The target is an anti-sigma factor antagonist from Kutzneria.

Target sequence: MTDPHSTLEVVREDEEHAVVVRVLGELDMATTPLLAQRLYEAESTVVPPTPVVLDLGRLRFIGSTGLALLIEHHRRCAELGIELRLVADHNAVLKPLHLTSLDTIFTVVPTMRQALDIEG

Starting nanobody, numbered sequentially along the chain: QVQLQESGGGLVQAGGSLRLSCAASGNISNIYFTGWYRQAPGKEREFVAGIYRSGRTLYADSVKGRFTISRDNAKNTVYLQMNSLKPEDTAVYYCAVLQRRPRSSGRSDRYWGQGTQVTVSS

Modelled complex:
């Protein structure tokens, strides 16, 4: 649960080929509960092969609790046979992923178009 | 417009094997994904395994290492080889395909088979 002064916005868009969760702002200890709830809801409604696409393109900061959240939901998606695809092409997200080697685990693509077109 | 016929279900003892088949007919152009789903009594339908036109496969964790999905393009048939079956695999198994429409919108239709019962006794 986030307070009313949250620096994070989470917008969900259900598309024919994906459930898109867009994130704007900062992902830290105070804001991860909002995203966690929204990811859990998306994961509960998806029918594979429909992926969950987490658009981090407008995220300005991701802290250690945000990275832990991504790990947790990557694991949950794998359990359910759901693909989780991350969209990011900027250092605020790519650098923390690289430094933690999570870029070798997550599916990360630079654009939404690529996230929607992975299987062809 | 797509018709799917599942077959291969039945009663089997725990530890046994079955092979399910999903034969597609009708207007089968532009099918890009075929999947198996299952529904046990009192539970929601869940994903089991699927295969993309490219050959890439997806599996739910509960079946990895035990089930194998494959495709015979000449017969327009997708198979689910189920090994090391457990009583918790008991369910009606459904085949489904996703077919893209010719429009540039990227729209798809999902077509379901009627299901085949798999019962695994202890």
């Amino acid at each position: 649960m986030t307070d009313p002064h949250s620096t994070l916005e989470v917008v969900r868009e259900d598309e024919e080929h994906a459930v898109v969760v867009r994130v704007l702002g900062e992902l830290d200890m105070a804001t991860t509960p909002l995203l966690a709830q929204r990811l859990y809801e998306a994961e509960s409604t998806v029918v594979p092969p429909t992926p969950v696409v987490l658009d981090l393109g407008r995220l300005r900061f991701i802290g250690s609790t945000g990275l832990a959240l991504l790990i947790e939901h990557h694991r949950r998606c794998a359990e359910l046979g759901i693909e989780l695809r991350l969209v990011a092409d900027h250092n605020a997200v790519l650098k923390p992923l690289h430094l933690t080697s999570l870029d070798t685990i997550f599916t990360v693509v630079p654009t939404m178009r690529q996230a929607l077109d992975i299987e062809g | 417009q797509v018709q799917l016929q599942e077959s291969g279900g039945g009663l089997v003892q725990a530890g046994g094997s079955l092979r399910l088949s999903c034969a597609a007919s009708g207007n089968i152009s532009n099918i890009y994904f075929t999947g198996w789903y299952r529904q046990a009594p009192g539970k929601e339908r869940e994903f089991v395994a699927g295969i993309y036109r490219s050959g890439r496969t997806l599996y739910a964790d509960s079946v990895k290492g035990r089930f194998t999905i494959s495709r015979d393009n000449a017969k327009n048939t997708v198979y689910l080889q189920m090994n090391s079956l457990k009583p918790e695999d008991t369910a009606v198994y459904y085949c489904a395909v996703l077919q893209r429409r010719p429009r540039s919108s990227g729209r798809s239709d999902r077509y379901w088979g009627q299901g085949t019962q798999v019962t695994v006794s202890s």

All structures and outcomes here come from computer prediction, and none has been confirmed by experiment.

## Trial 1: position 52

What happens if the binder changes from Y to D at position 52, in CDR2?

Result: Predicted affinity falls sharply. Y52 rests against target P49 and E119, whereas the variant has no reliable binding pose. The swap probably costs a useful ring surface, and it may also bring a negative charge too near E119.

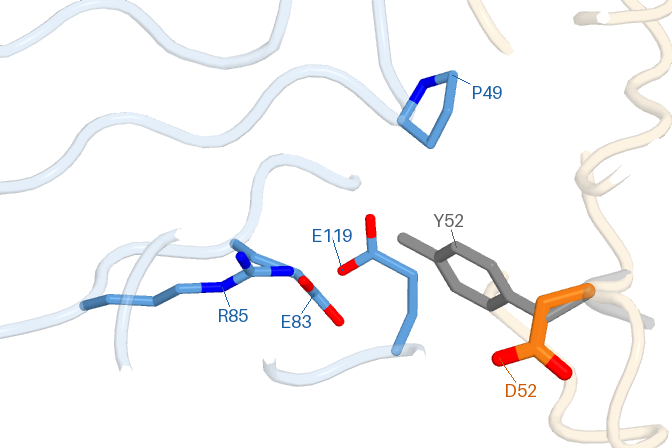
Y to D at position 52 near target P49, E83, R85 and E119, with the old side chain gray, the new one orange and the target's residues blue. Dashes in these pictures mark polar contacts in a single prediction; some don't hold up in repeat predictions, and the text doesn't count them.

## Trial 2: position 104

How about S to L at position 104, in CDR3?

Result: The swap is predicted to boost binding greatly, giving a new best design so far. S104 has no lasting contact, but L104 nestles against target D14, A18, V19 and T50, and its backbone hydrogen bonds to that of E16. Leucine plausibly anchors the loop by covering the nonpolar A18 and V19.

The pose also shifts. Binder Y37 and F47 let go of target P48, while F47 reaches L80, A60 meets E79, and S54 forms a backbone hydrogen bond with G120.

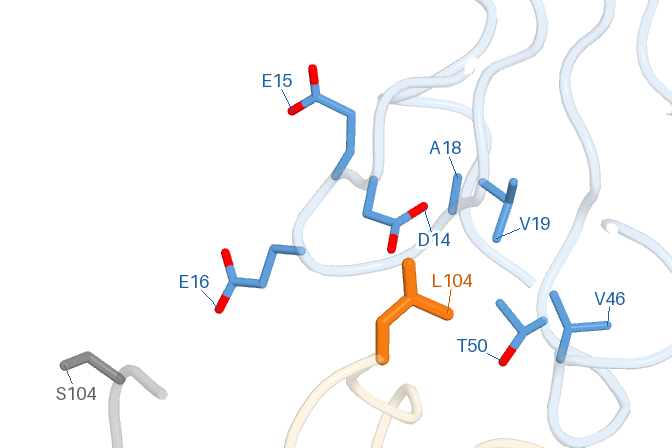
S to L at position 104, with target D14, E16, A18, V19 and T50.

## Trial 3: positions 52 and 53

With L104 in place, what comes of Y to R at position 52 together with R to Y at position 53, both in CDR2?

Result: The pair comes out far behind in the prediction. Y52 lies against target P49 and G120, and R53 only grazes G120; after the swaps, no dependable pose emerges. Losing the ring over P49 may matter, but the two effects cannot be separated.

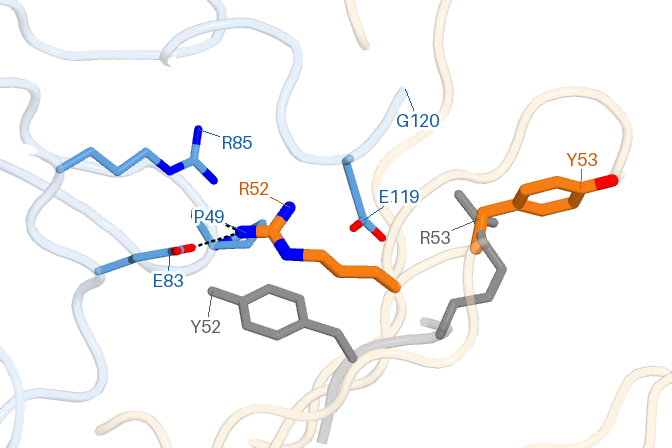
Y to R at position 52 and R to Y at position 53, near target P49, E119 and G120.

## Trial 4: position 110

What does R to F at position 110, in CDR3, do?

Result: It is predicted to diminish binding severely. R110 donates a hydrogen bond to the backbone of target P48, which a phenylalanine side chain cannot do. The variant finds no convincing pose, suggesting that this polar link helps seat the binder.

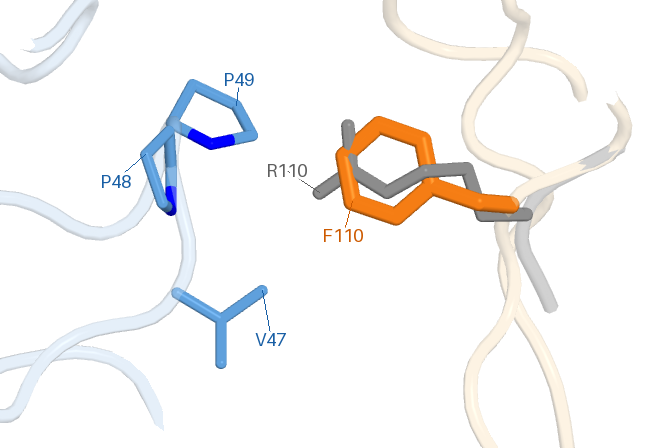
R to F at position 110, beside target V47, P48 and P49.

## Trial 5: position 56

And R to Y at position 56, in CDR2?

Result: Predicted affinity drops steeply. R56 forms a salt bridge with target E83, although it also sits near the like-charged R85. With tyrosine, the binder's placement becomes uncertain. The lost bridge need not be the cause, since a bulky, rigid ring may simply fit poorly here.

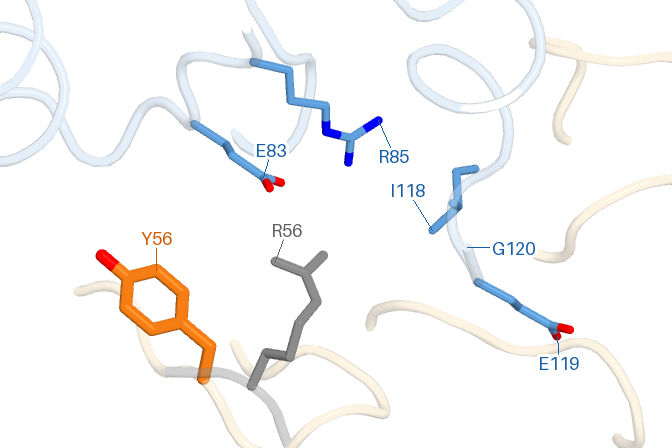
R to Y at position 56, with target E83, R85 and G120.

## Trial 6: position 103

How does the binder respond to R to G at position 103, in CDR3?

Result: This variant lands far behind in the prediction. R103 both leans on target E16 and makes a salt bridge with it. Glycine can do neither, and no reliable pose remains. Its flexibility may also loosen the loop right beside L104.

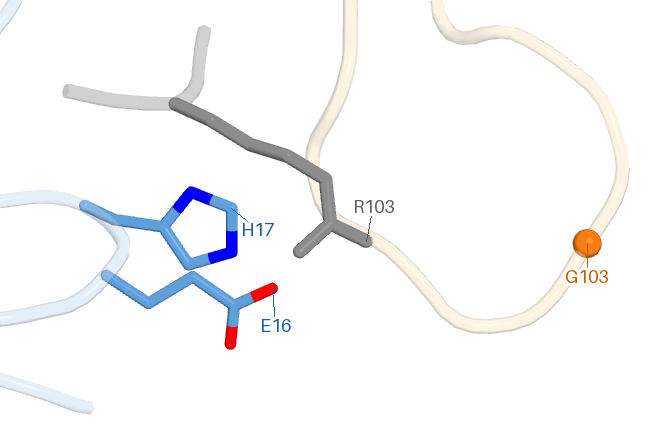
R to G at position 103, near target E16 and H17.

## Trial 7: position 104

What follows from L to Y at position 104, in CDR3?

Result: A large fall in predicted affinity. Y104 keeps none of leucine's steady contacts with target D14, E16, A18, V19 and T50. The pose shifts, and binder Y37 and F47 return to P48, as in the starting design. The patch seems to suit a compact, branched side chain better than a broad ring with a polar tip.

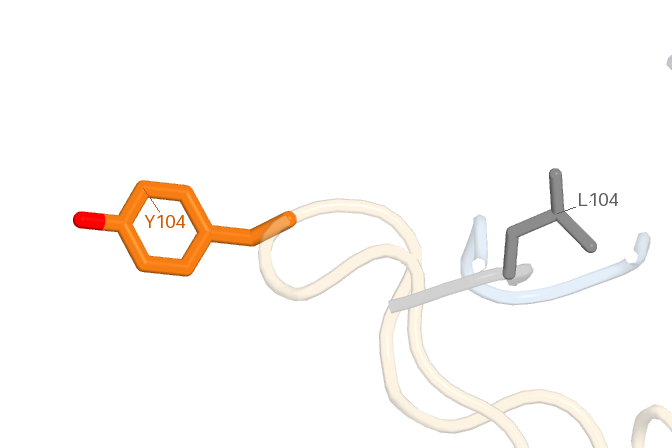
L to Y at position 104, with the old binder overlaid on the new pose.

## Trial 8: position 102

What about P to Q at position 102, also in CDR3?

Result: The swap is predicted to diminish binding. P102 touches target P49 and hydrogen bonds through its backbone to H17, while Q102 holds neither. The binder moves and loses its contacts from F47 to target L80 and from S54 to G120. Proline's rigidity probably keeps the loop in a shape that fits.

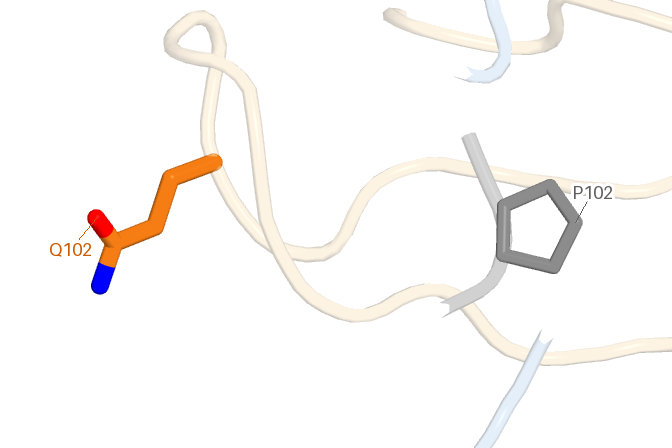
P to Q at position 102, with the old binder overlaid on the new pose.

## Trial 9: positions 102 and 104

How does CDR3 fare with P to E at position 102 and L to R at position 104?

Result: Predicted affinity falls. P102's contacts with target H17 and P49 disappear, as does L104's hold around A18 and V19, and the pose shifts. Neither charged replacement finds a steady partner, despite the acidic D14 and E16 on the target. Either swap, or both, could be responsible.

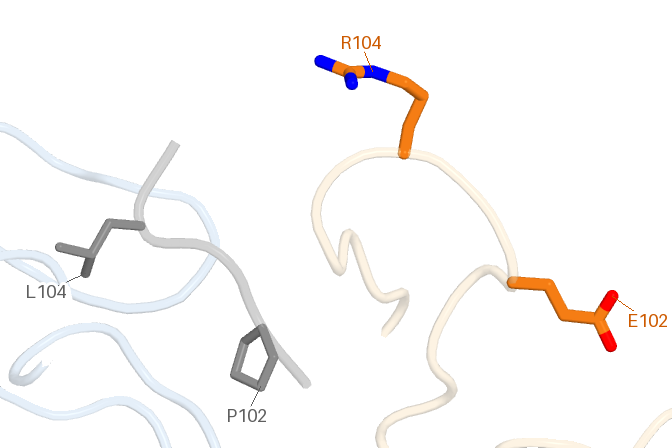
P to E at position 102 and L to R at position 104, with the old binder overlaid on the new pose.

## Trial 10: positions 56 and 102

Suppose R to N at position 56, in CDR2, is combined with P to G at position 102, in CDR3?

Result: The combination comes out well behind, by a large margin in the prediction. It removes both the arginine that pairs with target E83 and the proline that meets H17 and P49, leaving no trustworthy pose. This trial alone cannot say which loss matters more.

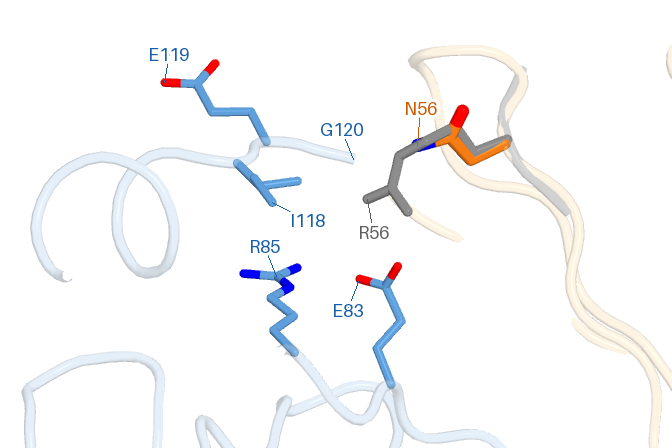
R to N at position 56, near target E83, R85 and G120.

## Trial 11: position 56

What does R to N at position 56 do by itself?

Result: Predicted affinity is about unchanged, and the best design so far keeps R56. N56 gives up the salt bridge to target E83, escapes the like charge of R85 and touches G120. Elsewhere, binder Y37 and F47 regain P48, while Y32 and S54 lose contacts with G120.

The bridge therefore looks dispensable. That points to glycine at position 102, alone or in combination, as the trouble in trial 10.

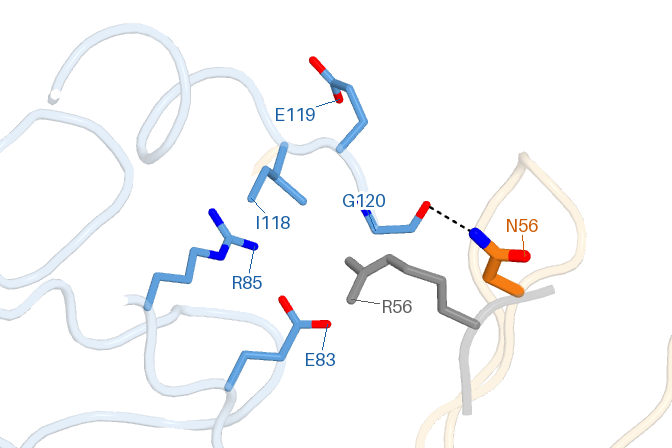
R to N at position 56, with target E83, R85 and G120.

## Trial 12: positions 54 and 58

What is the effect of S to G at position 54 with L to I at position 58, both in CDR2?

Result: The pair is predicted to diminish binding. S54 hydrogen bonds to the backbone of target G120 through both its side chain and its backbone, but G54 merely brushes that residue. I58 touches E83 just as L58 does. The lost hydrogen bonds are the likelier explanation, though neither swap is tested alone.

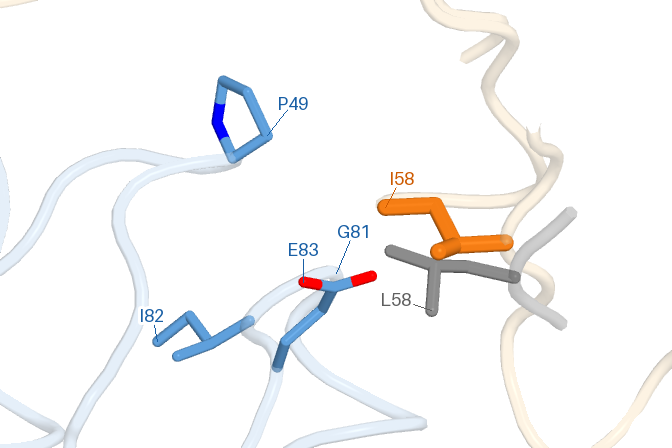
L to I at position 58, near target P49, G81, I82 and E83.

## Trial 13: position 104

Where does L to K at position 104, in CDR3, lead?

Result: Far behind, in the prediction. Leucine's contacts around target A18 and V19 vanish, K104 settles on nothing, and the pose shifts. Lysine has a long carbon chain, but its charged tip prefers water, which probably makes it a poor cover for this patch.

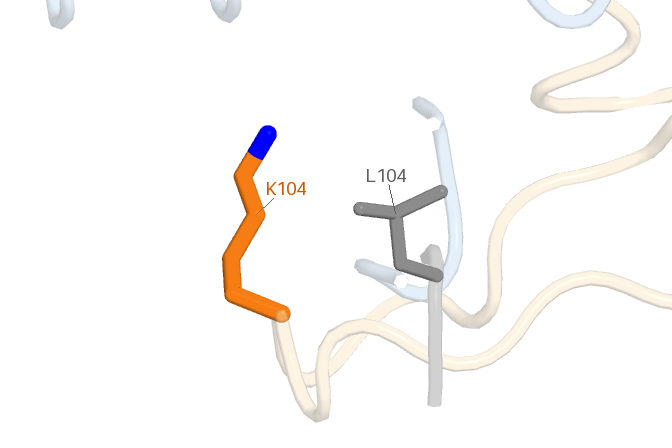
L to K at position 104, with the old binder overlaid on the new pose.

## Trial 14: position 104

And L to R at position 104, this time on its own?

Result: Predicted affinity falls heavily. The fit of L104 against target A18 and V19 gives way to no reliable pose at all. As with lysine, nearby acidic residues do not appear to repay the loss of nonpolar contact. The contacts do not explain why the same swap does less harm alongside E102 in trial 9.

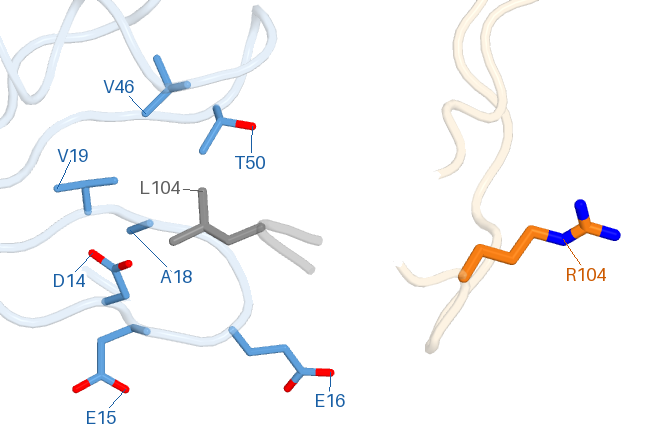
L to R at position 104, with target D14, E16, A18, V19 and T50.

## Trial 15: position 32

What changes with Y to H at position 32, in CDR1?

Result: The variant comes out behind in the prediction. Y32 rests on target G120, whereas H32 has no persistent contact. The pose shifts, and binder S54 also loses its hydrogen bonds to G120. The smaller, more polar ring may be unable to steady this end of the target chain.

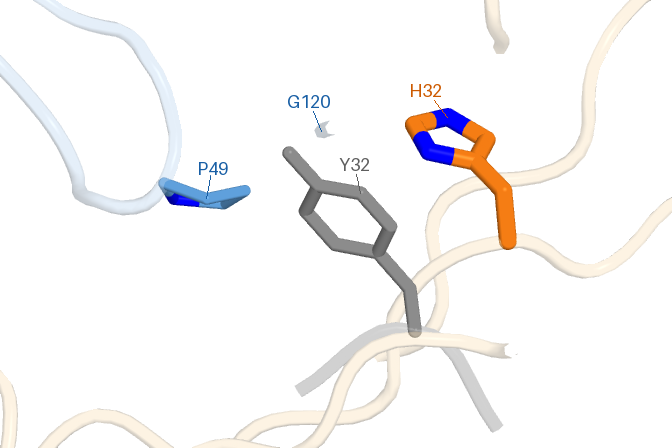
Y to H at position 32, near target P49 and G120.

## Trial 16: positions 52 and 98

What happens with Y to W at position 52, in CDR2, plus L to V at position 98, in CDR3?

Result: Predicted affinity rises, and both swaps join the best design so far. W52 keeps tyrosine's contacts with target P49 and G120 and also reaches E83. V98 only skims P48 and P49, where L98 sat against P49. Binder Y32 gains P49, and L58 moves from E83 to A78 and G81.

The larger ring may add useful surface, or the smaller valine may let its neighbours settle. Neither can take the credit alone.

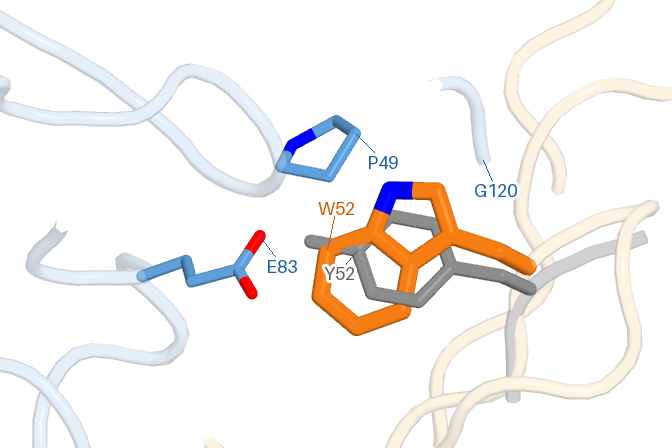
Y to W at position 52, with target P49, E83 and G120.

## Trial 17: position 33

With W52 and V98 in place, what does F to W at position 33, in CDR1, do?

Result: It is predicted to boost binding, and the swap is kept. F33 touches target P49, while W33 spans both P48 and P49. Binder Y32 and R101 also gain contact with E119. Proline rings stack well against aromatic faces, so the broader tryptophan probably suits these adjacent prolines.

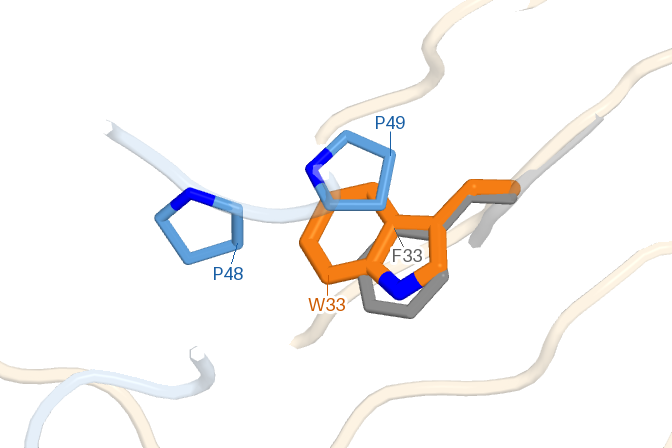
F to W at position 33, against target P48 and P49.

## What the target wants

The best design overall carries W33, W52, V98 and L104. It comes out far ahead of the start in the prediction, with a confidently modelled interface.

Its sequence: QVQLQESGGGLVQAGGSLRLSCAASGNISNIYWTGWYRQAPGKEREFVAGIWRSGRTLYADSVKGRFTISRDNAKNTVYLQMNSLKPEDTAVYYCAVVQRRPRLSGRSDRYWGQGTQVTVSS

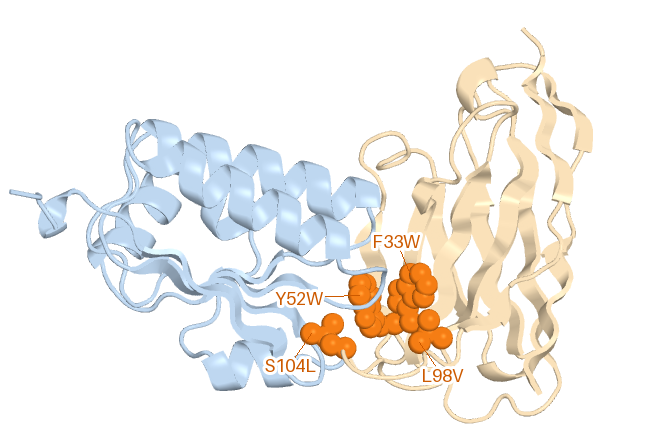
The whole final complex, with the target pale blue, the binder pale orange and the side chains that differ from the start as orange spheres.

The predictions favor aromatic cover for the target's P48 and P49 loop, supplied by binder Y32, W33 and W52, with R110 hydrogen bonding to the P48 backbone. In CDR3 they favor a rigid proline at position 102, an arginine at 103 to pair with target E16, and a leucine at 104 against A18 and V19.

At the end of the target chain, the favored design has binder S54 hydrogen bonding to G120 and R53 pairing with E119. Binder F47 and L58 lie along target A78 to I82, though their separate contributions are untested. Position 56 accepts arginine or asparagine about equally.

The predictions argue against tyrosine or a positive charge at binder position 104, aspartate at 52, tyrosine at 56, phenylalanine at 110 and histidine at 32, and against giving up P102 or R103. Although the site is rich in acidic residues, none of the variants that introduces a positive charge is predicted to bind better. The predicted gains come from well-fitted nonpolar and aromatic side chains.